Nanobody variants against a DUF86 domain-containing protein

The surface our nanobody covers on its target, a DUF86 domain-containing protein, is mostly helical, with nonpolar side chains lying among charged ones. The binder meets it with its CDR loops and some framework. All structures and binding effects here come from computation, not experiment.

Target sequence: MRRDIKLYVNDILDAILAIEKFVEGMNFEKFKRDDKTSSAVIRKFEIIGEATKHIPDEIRQKYPNIPWKEMAGFRDKLIHFYFGIKYELVWNTIKIELPELKNKIEKVLKELGGE

Starting binder: QVQLQESGGGLVQPGSSLRLSCAASGFTFSSYQMHWVRQAPGKGPEWVSIIDGKGNFTNYATSVKGRFSISRDNPSKTLYLQMNSLRPEDSAVYYCARPRRDLELLIFMGGDSLYRGQGTQVTVSS

Numbering runs sequentially along each chain, not by an antibody scheme.

We begin with E104Q in CDR3, where binder Glu104 only grazes target Glu97. Might this mutant be expected to bind more poorly than the start?

Prediction: No; it should bind better, and it becomes the running best. Gln104 makes a backbone hydrogen bond to target Glu97, perhaps helped by the removal of a repelling negative charge.

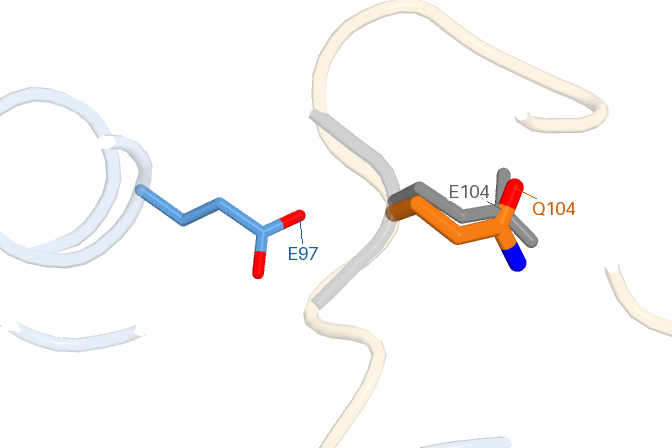
E104Q beside target Glu97, with the old side chain gray, the new orange and the target blue. These views use one predicted model apiece and draw its polar contacts as dashes; the text counts only contacts that most of the models share.

In CDR3, Leu103 rests against target Pro67, Glu97, Glu100, Leu101 and Lys104, while Gly111 skims target His80, Phe81 and Tyr82. Claim: L103V+G111D improves on the running best. Agree or disagree?

Prediction: Disagree; it binds far worse. Val103 loses target Glu97 and Leu101, and Asp111 finds no steady partner. Valine may be too short, though either swap could be responsible.

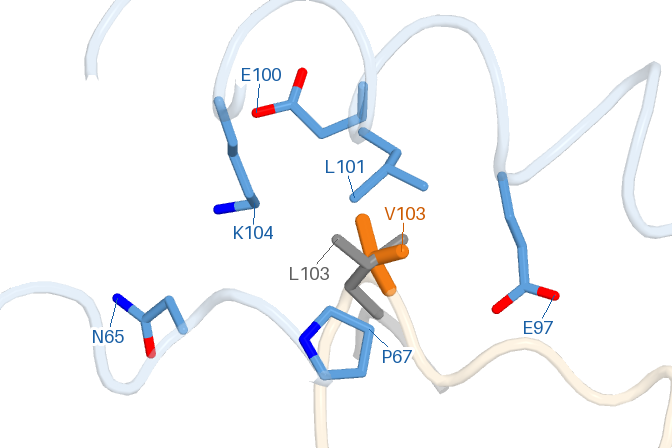
L103V among target Pro67, Glu97, Glu100, Leu101 and Lys104.

Asn59 in CDR2 hydrogen-bonds to target Asn92, and Leu114 in CDR3 touches target Tyr82. Which word fits binding after N59H+L114V: stronger or weaker?

Prediction: Weaker, by far. The mutant cannot be placed reliably, so contacts offer no explanation.

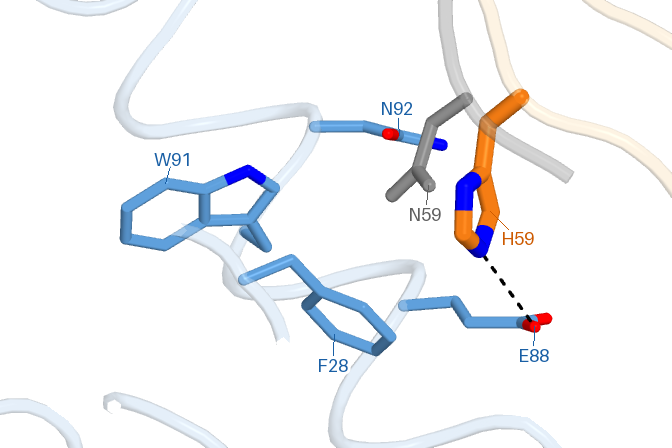
N59H near target Phe28, Glu88, Trp91 and Asn92.

L103V+I107Y again shortens Leu103 and also replaces CDR3's Ile107, which contacts target Phe45, Leu78, Val90 and Thr93. Does this mutant bind more tightly than the running best?

Prediction: No; binding is weaker. Val103 keeps only target Pro67 and Glu100, and Tyr107 merely brushes target Lys77 and Glu97. Tyrosine may be too bulky for isoleucine's nonpolar niche, but the two effects cannot be separated.

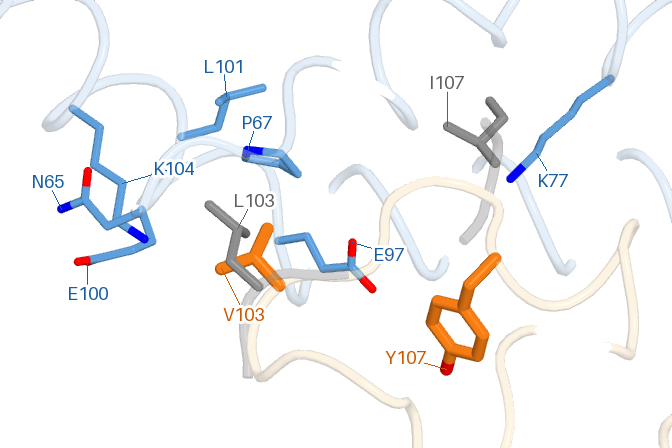
L103V+I107Y with target Pro67, Lys77, Glu97 and Glu100.

CDR3's Met109 lies against target Glu70 and makes a backbone hydrogen bond to target His80. Might M109L bind more poorly?

Prediction: Yes, much poorer binding is expected. Leu109 only grazes target Leu89, and binder Leu105 stops packing against target Glu97 and Leu101, suggesting that the loop shifts unfavorably.

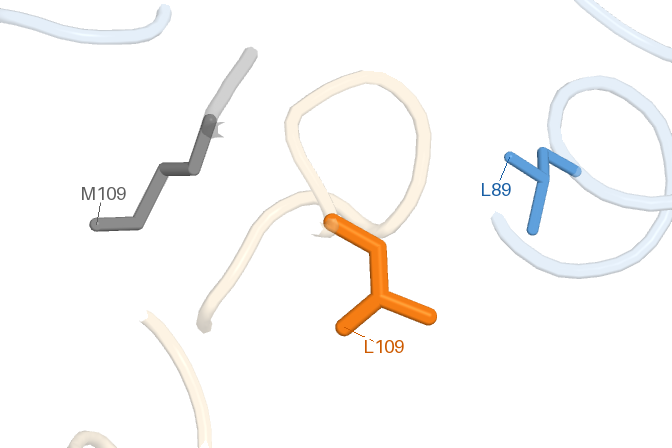
M109L near target Leu89, with the old binder overlaid on the new pose.

Next door, binder Gly110 scarcely reaches target His80. Claim: G110L makes a better binder than the running best. Agree or disagree?

Prediction: Disagree; it binds much worse. Leu110 has no lasting contact, and binder Leu105 is displaced as before. This version of the loop may depend on glycine's flexibility.

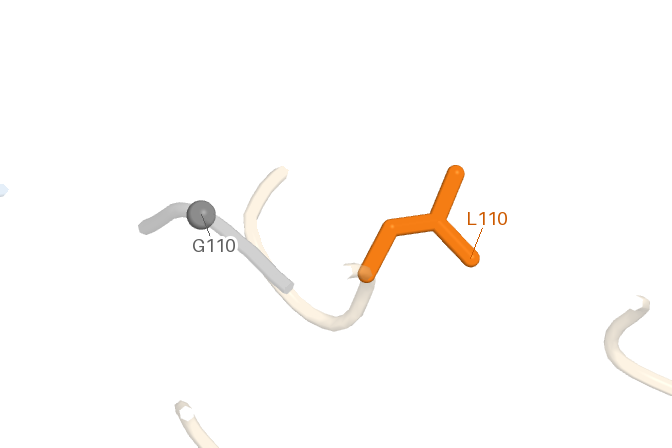
G110L, with the old binder overlaid on the new pose and no target residue close enough to draw.

Within CDR3, Leu105 touches target Pro67, Met71, Glu97 and Leu101, while Phe108 covers target Phe45, Ile48, Glu70, Met71 and Phe74. Pick the word for binding with L105K+F108M: stronger or weaker?

Prediction: Much weaker, with no dependable bound arrangement. Burying lysine's charge could be costly, although neither swap is tested alone.

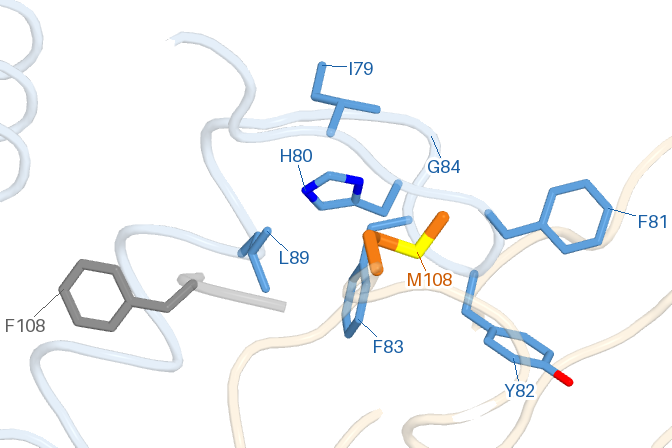
F108M overlaid on the earlier pose, near target His80, Phe81, Tyr82 and Leu89.

Phe57 in CDR2 lies across target Trp91, Asn92, Lys95 and Ile96. Does F57D bind more tightly than the running best?

Prediction: No; binding is far weaker, and no convincing complex emerges. A small, charged aspartate probably cannot replace the ring's broad nonpolar face.

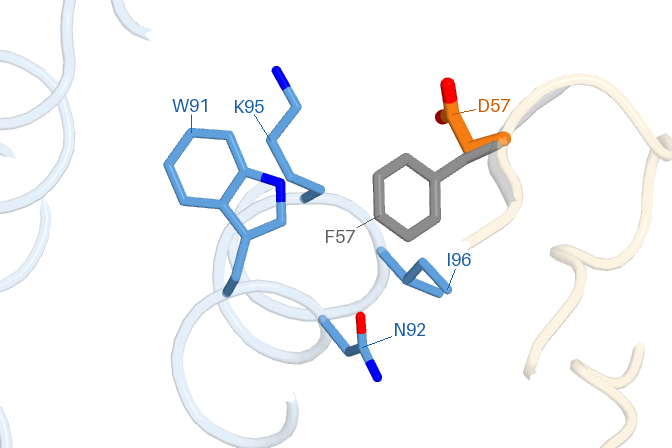
F57D overlaid on the earlier pose, beside target Trp91, Asn92, Lys95 and Ile96.

CDR2's Asp52 touches target Ile96, and CDR3's Arg101 forms a salt bridge with target Glu70. Should we expect poorer binding from D52V+R101H?

Prediction: Yes, far poorer, and the binder's placement is uncertain. Histidine, shorter and mostly neutral, would probably forfeit the salt bridge, but the valine may also contribute.

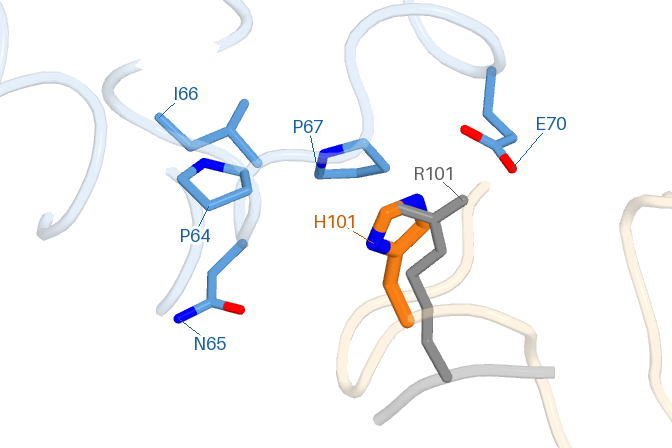
R101H near target Pro64, Pro67 and Glu70.

Return to binder Phe57, on the target helix from Trp91 to Ile96. Claim: F57L beats the running best. Agree or disagree?

Prediction: Disagree; it binds far worse, with no trustworthy placement. Being nonpolar is apparently insufficient here, so the ring's size and flatness may matter.

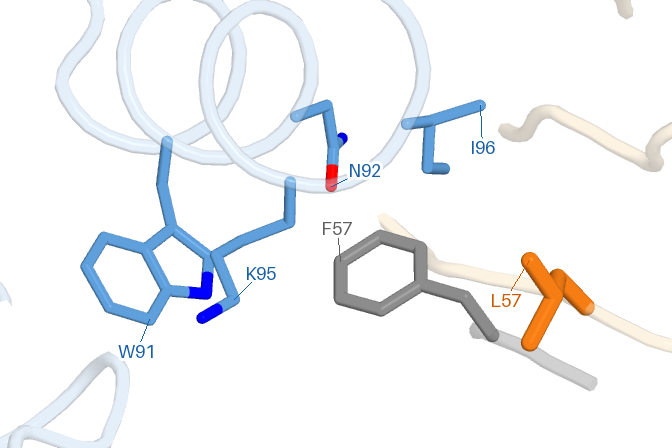
F57L facing target Trp91, Asn92, Lys95 and Ile96.

F108D+M109V replaces the binder's ring on the patch around target Phe45 and Phe74, along with its methionine beside target Glu70. Is binding stronger or weaker?

Prediction: Stronger, and both swaps join E104Q in the running best. Asp108 touches target Phe81, while Val109 has no steady contact. Binder Ile107 leaves target Phe45 and Val90, but binder Leu105 and Leu106 both gain target Phe74. The benefit may come from this repacking, and neither swap can take sole credit.

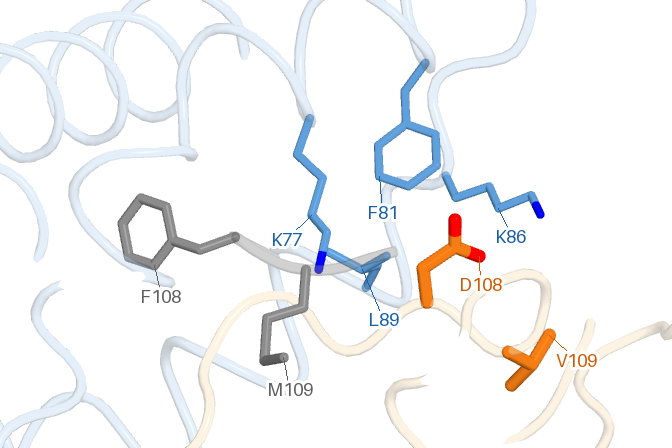
F108D+M109V near target Lys77, Phe81, Lys86 and Leu89, with the old binder overlaid on the new pose.

In this design, binder Phe57 still covers target Trp91, Asn92, Lys95 and Ile96. Does F57S hold the target more tightly?

Prediction: No; binding is much weaker. Ser57 only brushes target Ile96, presumably being too small to span the ring's site.

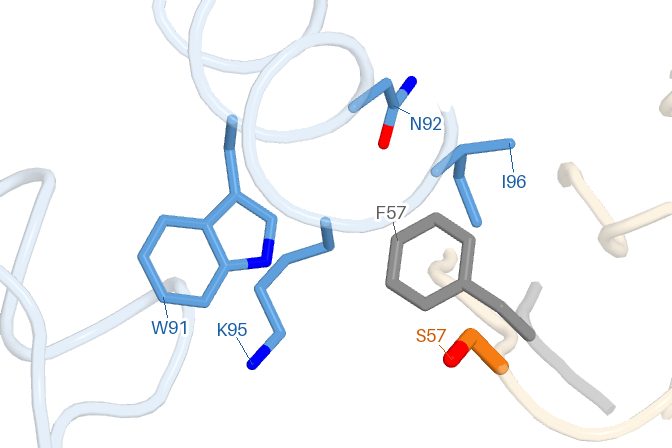
F57S with target Trp91, Asn92, Lys95 and Ile96.

Binder Leu103 retains its site between target Pro67 and Lys104, and CDR3's Leu106 now contacts target Phe74, Leu78 and Val90. Might L103G+L106T bind more poorly?

Prediction: Yes, far poorer binding is expected. Gly103 hardly reaches target Pro67, and Thr106 hydrogen-bonds to target Glu97 instead. Losing two leucines likely sacrifices too much buried surface.

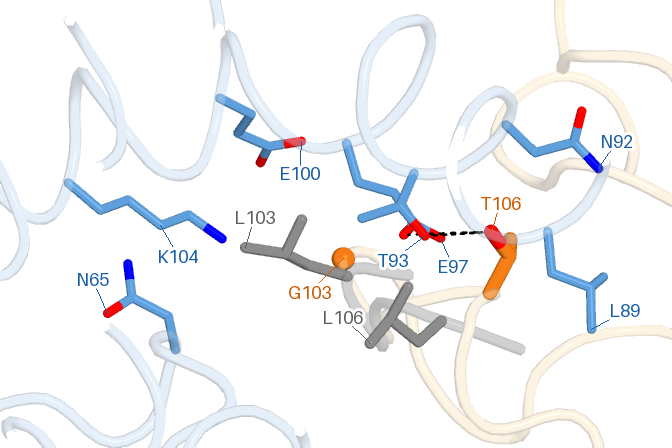
L103G+L106T near target Thr93, Glu97, Glu100 and Lys104.

In CDR3, Asp102 sits near the like charge of target Glu100, and Gly110 now lacks a steady partner. Claim: D102E+G110L binds better than the running best. Agree or disagree?

Prediction: Agree, it binds better, and both swaps are kept. Glu102 grazes target Glu97, Leu110 settles against target Tyr82 and Ile85, and binder Leu106 gains target Phe45. The earlier swaps at binder positions 108 and 109 may let Leu110 reach a surface it missed before, though D102E could also help by easing repulsion.

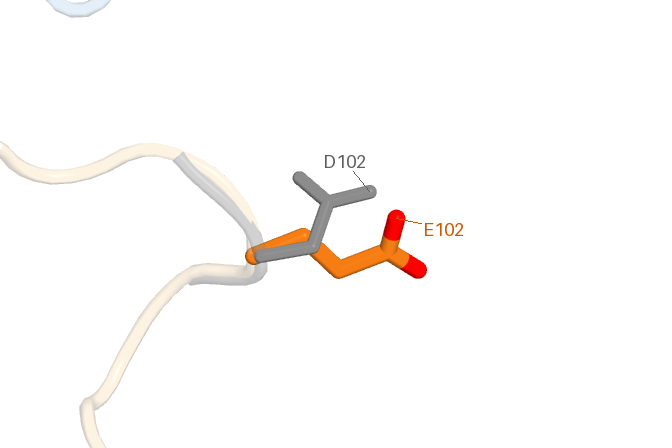
D102E, with no target residue close enough to draw.

Binder Leu105 now nestles among target Pro67, Met71, Phe74, Thr93, Glu97 and Leu101. Choose the word for L105Y's binding: stronger or weaker?

Prediction: Far weaker. Tyr105 reaches target Phe45 and Glu70, but binder Leu106 loses its packing against target Phe45 and Thr93. The larger ring seems to crowd its neighbor.

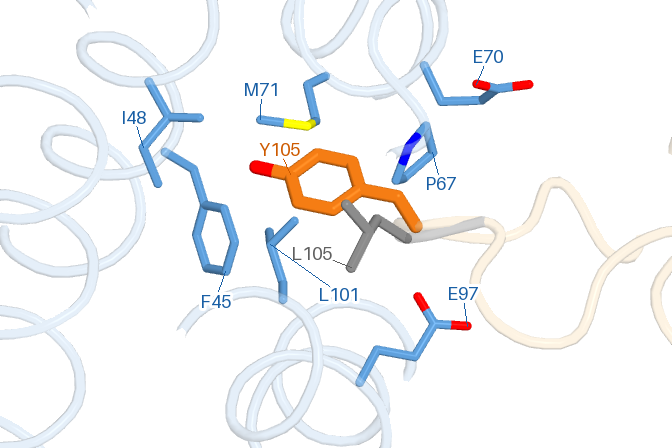
L105Y among target Phe45, Pro67, Glu70, Met71 and Leu101.

Binder Leu106 touches target Phe45, Phe74, Leu78, Phe81, Val90 and Thr93. Does L106T alone bind more tightly than the running best?

Prediction: No; binding is far weaker. Thr106 again hydrogen-bonds to target Glu97, which apparently cannot repay the loss of leucine from a nonpolar pocket.

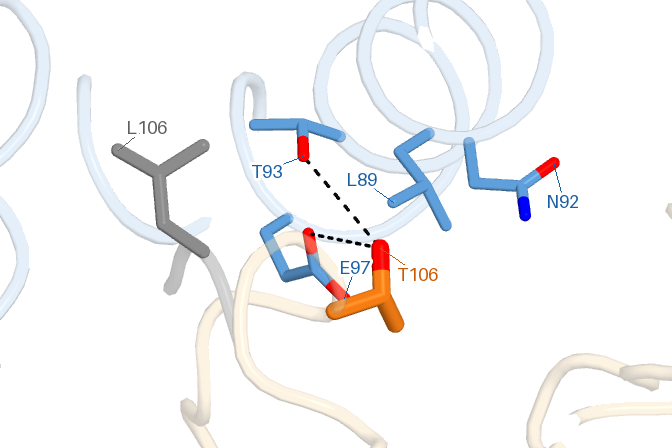
L106T near target Leu89, Asn92, Thr93 and Glu97, with the old binder overlaid on the new pose.

The best design overall is D102E+E104Q+F108D+M109V+G110L, predicted to bind far better than the start, with a confidently modelled interface.

Its sequence: QVQLQESGGGLVQPGSSLRLSCAASGFTFSSYQMHWVRQAPGKGPEWVSIIDGKGNFTNYATSVKGRFSISRDNPSKTLYLQMNSLRPEDSAVYYCARPRRELQLLIDVLGDSLYRGQGTQVTVSS

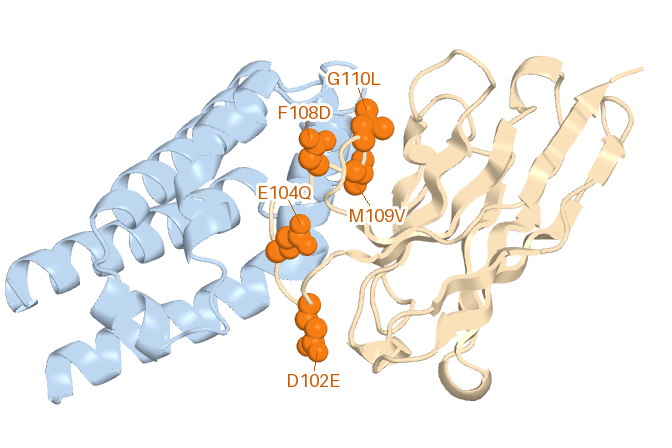
The final complex, with the target pale blue, the binder pale orange and side chains changed from the start as orange spheres.

What does this target want from a binder? The predictions favor leucines in CDR3: Leu105 against target Met71 and Leu101, Leu106 in the pocket around target Phe45 and Phe74, and, judging from paired swaps only, Leu103 beside target Pro67. They also favor aromatic Phe57 by target Trp91 and Ile96, and neutral Gln104 near target Glu97. Binder Leu110 suits target Tyr82 and Ile85 when accompanied by binder Glu102, Asp108 and Val109. The polar links from binder Asn59 to target Asn92 and binder Arg101 to target Glu70 look worth keeping, though neither is tested alone.

The predictions argue against removing the binder's ring at 57, shrinking its leucines at 103 and 106, or putting bulk or probably charge at 105. They also suggest judging CDR3 as a whole, since a swap that fares badly in one version of the loop can belong to an improvement in another.